# Substitutions in a Minibinder Against Chorismate Mutase

A tryptophan on a helix of chorismate mutase from Gemmatimonadota marked the site considered here, offering its broad indole ring on a surface shared with prolines and charged side chains.

Target sequence: MPEEEGEGAGDARRRLDDLRERIETLDDELIRLMGARREAVLEVGRLKRDLGLPVMDPAREARVVRRAAERARSQGVDEEMTRDVIWRIIASARETQEGERGWGPPDYPSRDTGSEDG

Starting binder sequence: MSIYAELLEKAILEAIEYIEEDPIFAKEYIRAAAENYPYYKKYLSEEERKYIKSLFKEFMRLMQ

Predicted starting complex, target first:
Amino acid sequence: MPEEEGEGAGDARRRLDDLRERIETLDDELIRLMGARREAVLEVGRLKRDLGLPVMDPAREARVVRRAAERARSQGVDEEMTRDVIWRIIASARETQEGERGWGPPDYPSRDTGSEDG
Amino acid sequence: MSIYAELLEKAILEAIEYIEEDPIFAKEYIRAAAENYPYYKKYLSEEERKYIKSLFKEFMRLMQ
């Protein structure tokens, strides 16, 4: 059996390549899940518009972040990183809902006025 | 009061309520309110904007 350092280095390099491929596969799954979440969020927004409700709900957002942080803690995942990721995902969802134009309820207190900022 | 003002008020008052018991959760509520405010602002009357801003200021005062 060869005991060459080259053979050990070759095994380590193969292991490294395998791990890189695994990370890429996991990244692909993360992207797929982000897309699936986006589709669900868009559907919720459409339903809320039909019901005359504001599309966004700040209290629910806070509970989503809290739940994610609790799940991260229970699974040994970095809690603060999880909060940062979930907040960014929520911010992206708000941007997407804003792009759906008139994301507020269609028949709430006045006519939808496009945006505006301050 | 409009539904937009009500939802912001609810989140900020929840934040204030949790300051002593669970300050991390209080910060999550206030962050959610603050990040939604720019999207809600156009649906708020001038009086509602003033009121909601006063609640944000009260939270900040209590957290100091």

All structures and binding outcomes described below were predicted by computer, and none was measured.

The binder was a 64-residue helical protein. Its first helix lay against target Pro54 and Pro58, while its second crossed Pro58, Ala62 and the tryptophan, Trp87. Each mutant was compared with the parent, meaning the best design up to that point.

## 1. Tyr39Phe

Tyr39Phe was computed to be neutral and was not kept. Both rings touched target Met56, Arg94 and Glu98, but phenylalanine lost Trp103. The binder also shifted, bringing its Phe25 against target Arg63, which may have offset the loss.

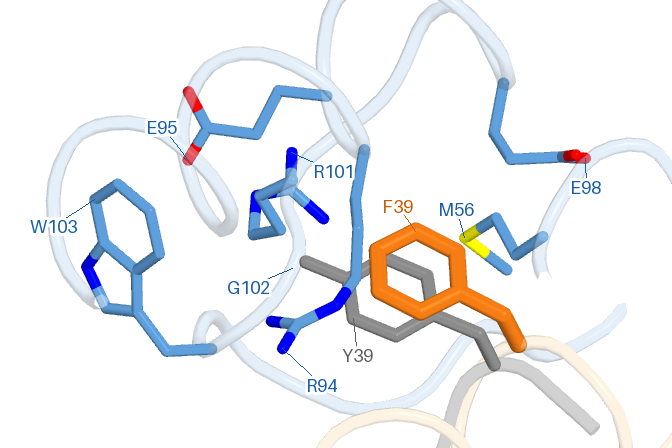
Tyr39Phe, with the old side chain in gray, the new one in orange, and target residues including Met56, Arg94 and Trp103 in blue. Each close-up shows one of several predicted models, with close polar atoms joined by dashes; a bond that most other predictions lack is treated as absent in the text.

## 2. Ala33Leu

Ala33Leu was computed to be strongly unfavorable. Alanine had only grazed target Pro58, and with leucine the binder could not be placed reliably. There was probably too little room for a larger side chain.

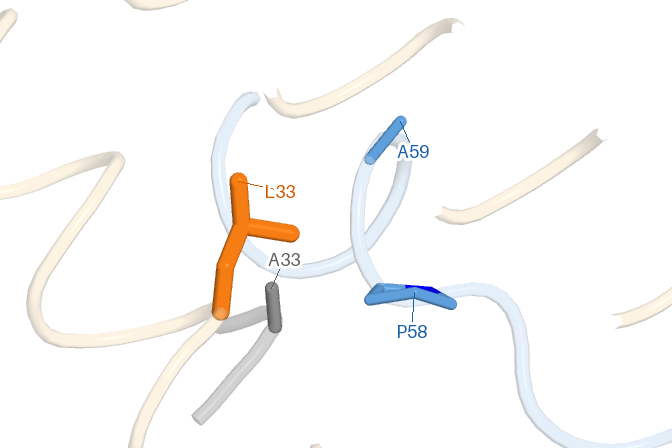
Ala33Leu beside target Pro58 and Ala59.

## 3. Ala32Glu

For Ala32Glu, the computed effect was highly unfavorable. The alanine methyl group had nestled against target Pro58 and Trp87, whereas the mutant yielded no dependable complex. Bulk, charge or both may have been at fault beside these rings.

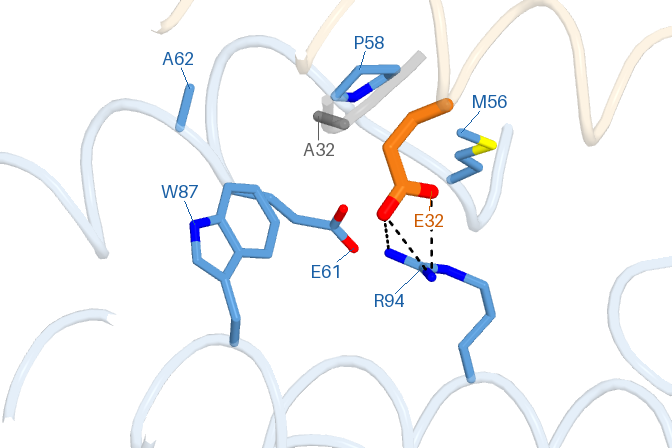
Ala32Glu with target Pro58, Glu61 and Trp87.

## 4. Ala32Val

Ala32Val was also computed to be strongly unfavorable, again leaving the binding mode uncertain. Because valine is uncharged, size alone appeared sufficient to disrupt the fit against target Pro58 and Trp87.

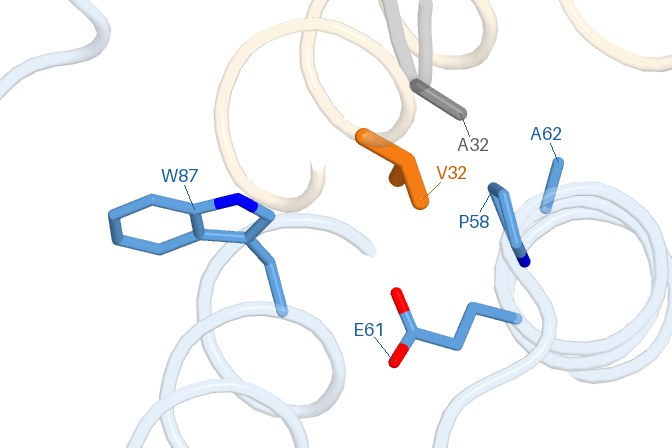
Ala32Val with target Pro58, Glu61, Ala62 and Trp87.

## 5. Ile19Ala

Ile19Ala was computed to be favorable, and this mutant became the parent. Neither residue at this first-helix position made lasting contact with the target, so the contacts did not explain the gain.

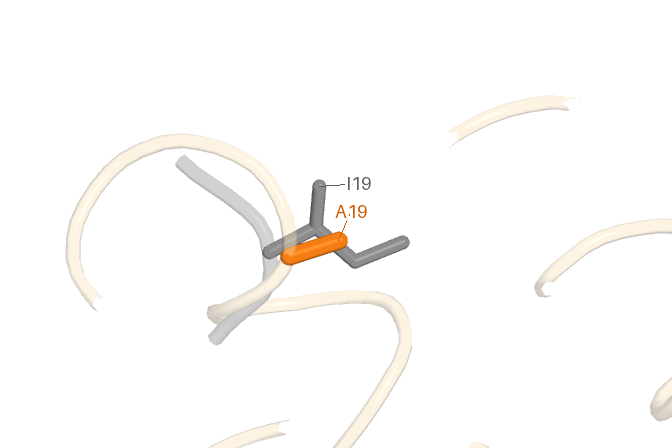
Ile19Ala, with no target residue near enough to draw.

## 6. Tyr29Leu

Tyr29Leu, computed to be favorable, was carried forward. Leucine met target Ala59 and Ala62 as tyrosine had, but the binder repositioned. Its Glu14 formed a salt bridge with target Arg63, and its Phe25 reached target Ala62 and Arg63. Target Arg66 meanwhile lost a salt bridge with binder Asp22 and contact with binder Glu28. The smaller leucine may have let the helix settle better over the two alanines.

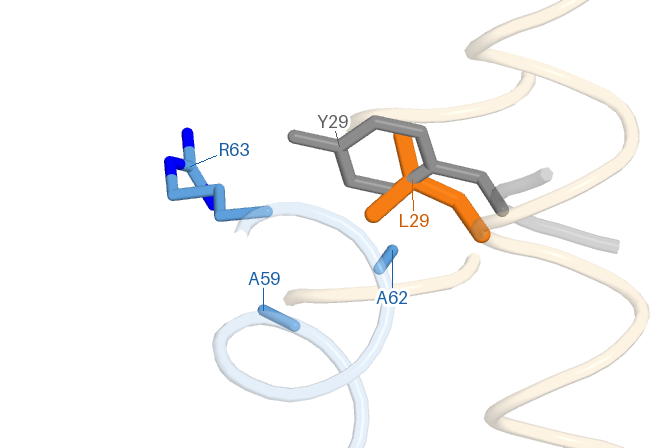
Tyr29Leu with target Ala59, Ala62 and Arg63.

## 7. Phe25Leu

The computed effect of Phe25Leu was unfavorable. Phenylalanine had spanned target Ala62, Arg63 and Arg66, while leucine merely brushed Arg66. Binder Asp22 recovered its salt bridge with that arginine, but binder Glu28 lost a hydrogen bond to target Trp87. A flat ring probably covered the long arginine side chains better.

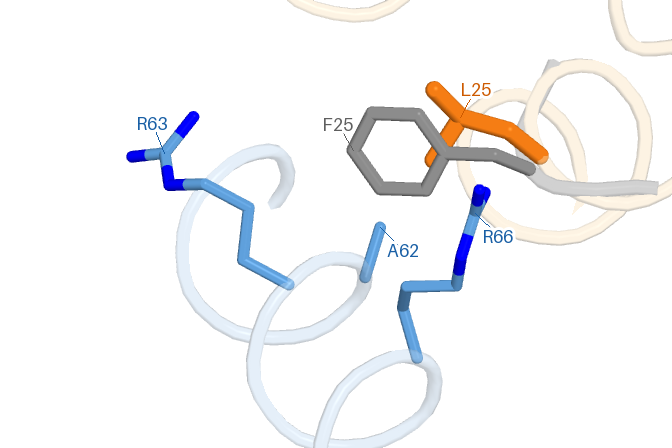
Phe25Leu with target Ala62, Arg63 and Arg66.

## 8. Leu44Asn

Leu44Asn was computed to be unfavorable. This loop position had no persistent target contact in either form. The cause may have lain within the binder, where a polar amide could have disturbed hydrophobic packing.

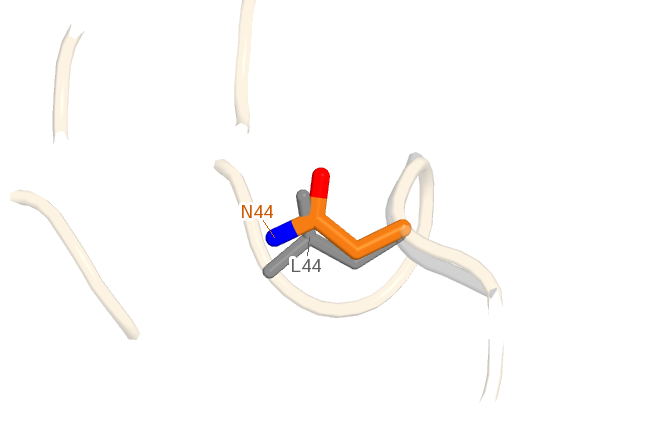
Leu44Asn, with the old binder overlaid on the new pose and no target residue close enough to show.

## 9. Asn36Arg

Asn36Arg was computed to be very unfavorable. Asparagine had touched target Pro58 and hydrogen-bonded to Glu61. In a shifted complex, arginine contacted target Met56, Pro58 and Arg94 and formed salt bridges with Glu61 and Glu98. However, its positive charge lay close to that of Arg94. Repulsion, or the displacement needed to fit the long side chain, may have outweighed the new ion pairs.

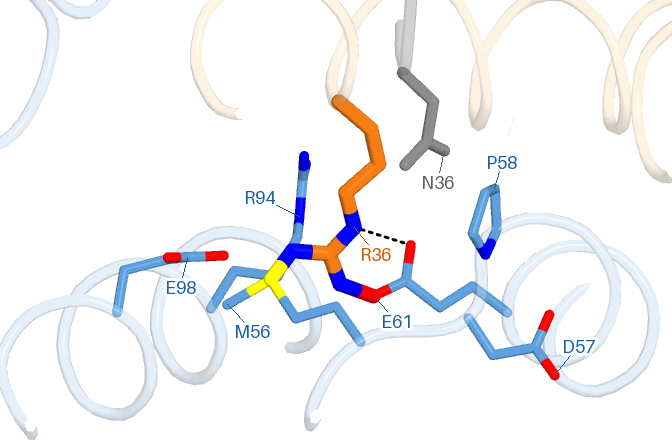
Asn36Arg among target Met56, Pro58, Glu61, Arg94 and Glu98.

## 10. Leu29Val

A strongly unfavorable result was computed for Leu29Val. Valine retained target Ala62 but no longer reached Ala59, and binder Glu28 parted from target Val65. Leucine thus seemed to offer the best reach, between bulky tyrosine and short valine, whose beta-branching also suits helices less well.

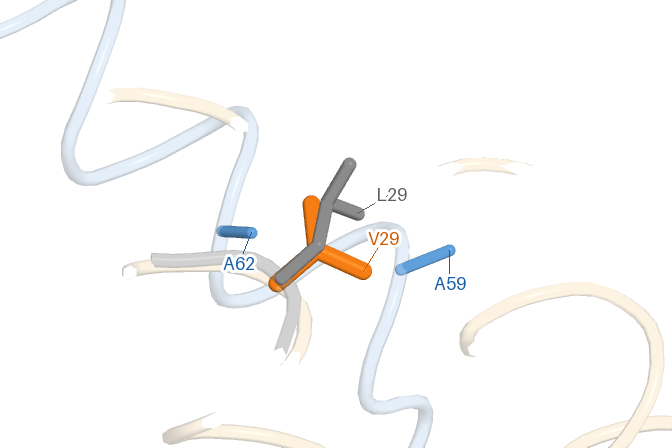
Leu29Val beside target Ala59 and Ala62.

## 11. Tyr43Phe

Tyr43Phe was computed to be favorable and entered the parent. Tyrosine had made no stable target contact, but phenylalanine lay against Trp103, Gly104, Pro105 and Tyr108 in a target loop. Binder Tyr4 and Tyr39 also picked up target Pro105 and Trp103, respectively, although binder Glu28 lost its hydrogen bond to target Trp87. Removing the hydroxyl plausibly made the ring easier to bury against this largely nonpolar loop segment.

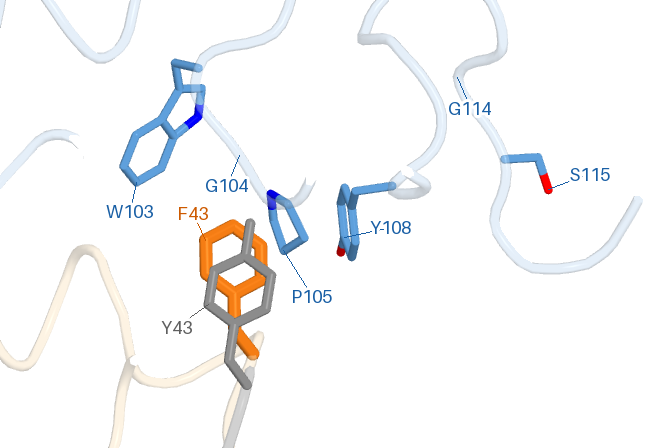
Tyr43Phe with target Trp103, Gly104, Pro105 and Tyr108.

## 12. Ser45Asn

Ser45Asn was computed to be neutral, leaving the parent unchanged. One small polar residue replaced another in a binder loop, and neither engaged the target consistently.

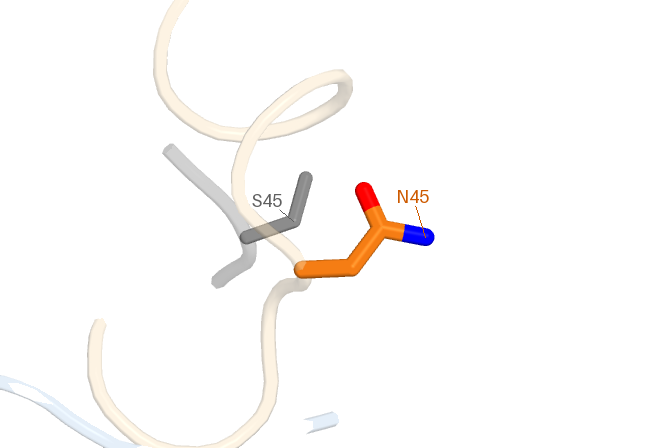
Ser45Asn, with no target residue within drawing range.

## 13. Tyr40Phe

No appreciable change was computed for Tyr40Phe, so tyrosine stayed. Phenylalanine still touched target Met56, but lost the hydrogen bond to its backbone and exchanged Trp103 for Pro58. Binder Glu28 regained its hydrogen bond to target Trp87. These changes may have roughly cancelled.

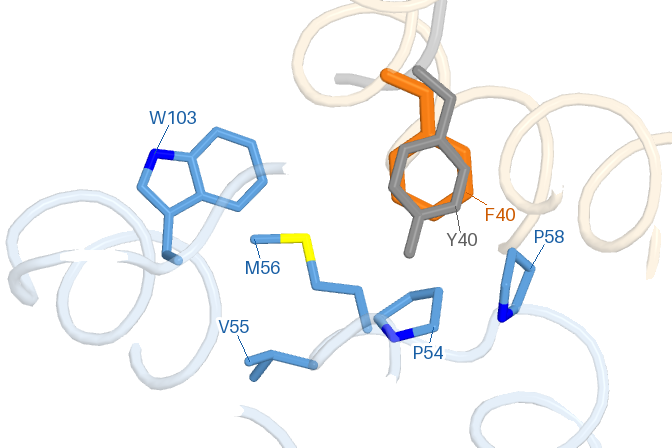
Tyr40Phe with target Met56, Pro58 and Trp103.

## 14. Leu62Lys

Leu62Lys was computed to be neutral and was not adopted. Neither side chain on the binder's third helix maintained contact with the target, which may explain why the added charge mattered little.

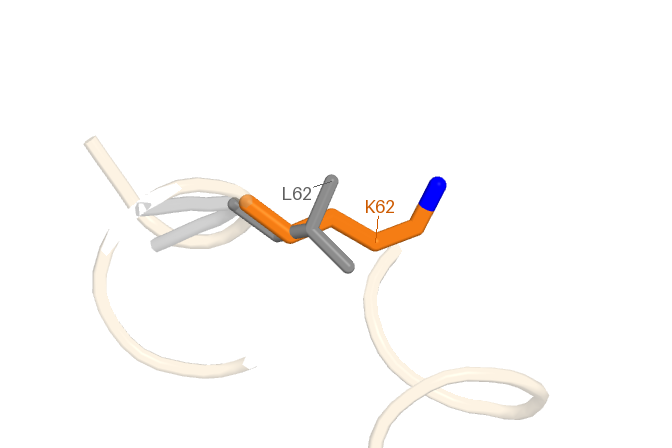
Leu62Lys, with no target residue close enough to appear.

## 15. Glu6Lys

The charge reversal Glu6Lys was computed to make little difference and was set aside. Neither residue held a target contact, and a new contact between binder Asn36 and target Met56 brought no evident benefit.

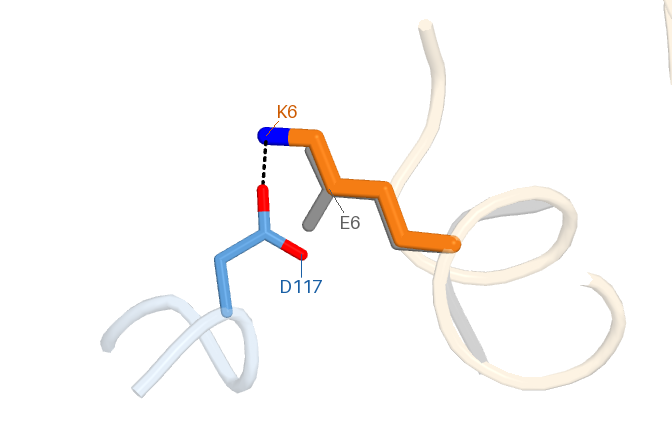
Glu6Lys with target Asp117.

## 16. Ala32Leu

Ala32Leu was computed to be strongly unfavorable. Leucine kept target Pro58 and Trp87 and added Ala62, but the binder moved. Its Leu7, Lys10 and Tyr18 now met target Asp57, Ala59 and Arg66, respectively. In exchange, binder Tyr4 left target Pro105, and binder Glu28 lost both target Val65 and the salt bridge with Arg83. As with glutamate and valine, extra bulk probably prevented the helix from seating as before.

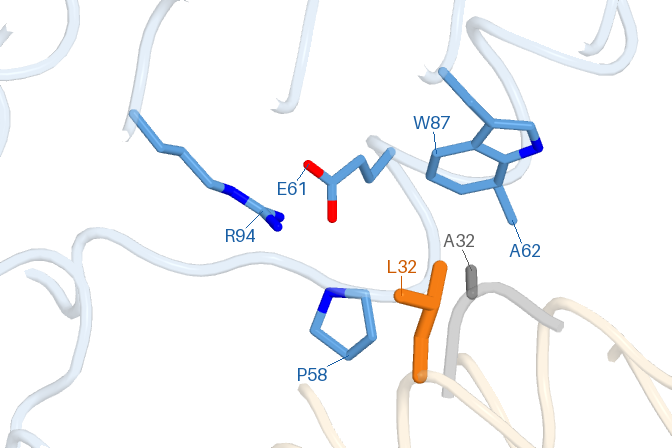
Ala32Leu with target Pro58, Ala62 and Trp87.

## 17. Leu7Met

For Leu7Met the computed effect was neutral, and leucine was retained. Methionine preserved the contact with target Pro54 and extended to Asp57, while binder Asn36 reached target Met56. Either hydrophobic side chain apparently covered the proline adequately.

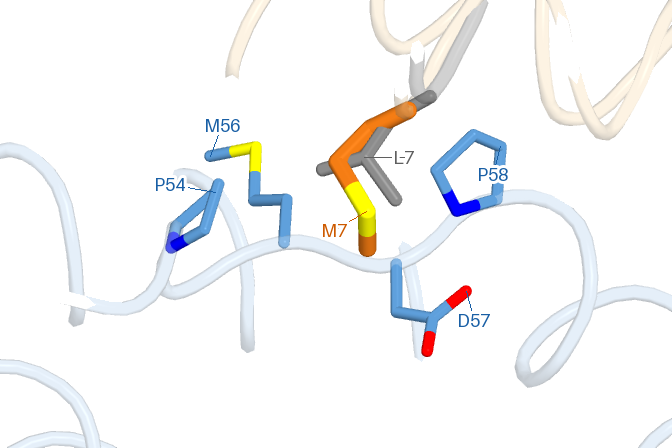
Leu7Met with target Pro54, Met56, Asp57 and Pro58.

## 18. Glu28Asp

Glu28Asp was computed to be neutral, and the parent stood. The shorter aspartate traded target Val65 for Ala62, yet kept the Trp87 contact and the Arg83 salt bridge. Either chain length seemed able to position the carboxylate.

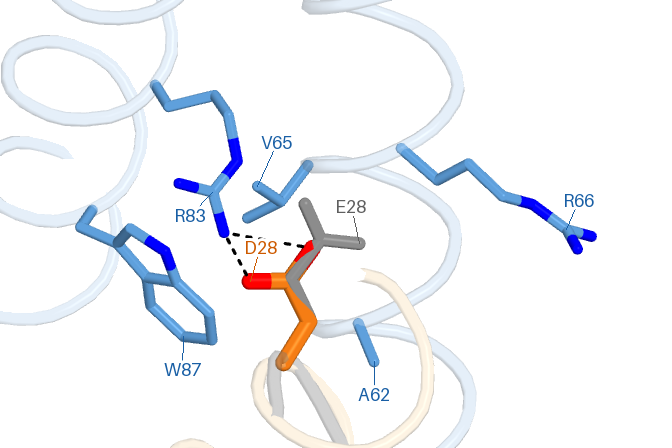
Glu28Asp with target Ala62, Val65, Arg83 and Trp87.

## The resulting design and the target's preferences

The best design overall was Ile19Ala + Tyr29Leu + Tyr43Phe. It was computed to be far more favorable than the starting binder, and its interface was predicted with confidence.

Final binder sequence: MSIYAELLEKAILEAIEYAEEDPIFAKELIRAAAENYPYYKKFLSEEERKYIKSLFKEFMRLMQ

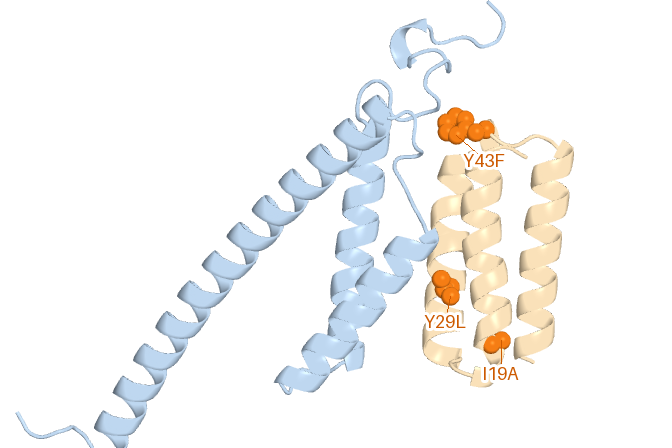
The whole final complex, with the target in pale blue, the binder in pale orange, and the side chains from Ile19Ala + Tyr29Leu + Tyr43Phe as orange spheres.

The predictions favored a second helix whose side chains matched the target closely in size. This meant alanine at binder position 32 against target Pro58 and Trp87, leucine at 29 over target Ala59 and Ala62, and a compact asparagine at 36 beside target Glu61. Phenylalanine was preferred at 25, across target Arg63 and Arg66, and at 43, against the target loop from Trp103 to Tyr108. Away from the interface, alanine at 19 and leucine at 44 were favored for reasons the contacts did not reveal.

Around this core, binder Ile3, Tyr4 and Leu7 covered target Pro54, while binder Glu14, Glu28 and Glu35 paired with target Arg63, Arg83 and Arg94, respectively. Either acid served at 28, leucine or methionine at 7, and tyrosine or phenylalanine at 39 or 40.

The predictions disfavored added bulk at binder positions 32 and 33, arginine at 36, and shortening to leucine at 25 or valine at 29. New contacts alone did not ensure better predicted binding, particularly when a larger side chain displaced the binder to make them.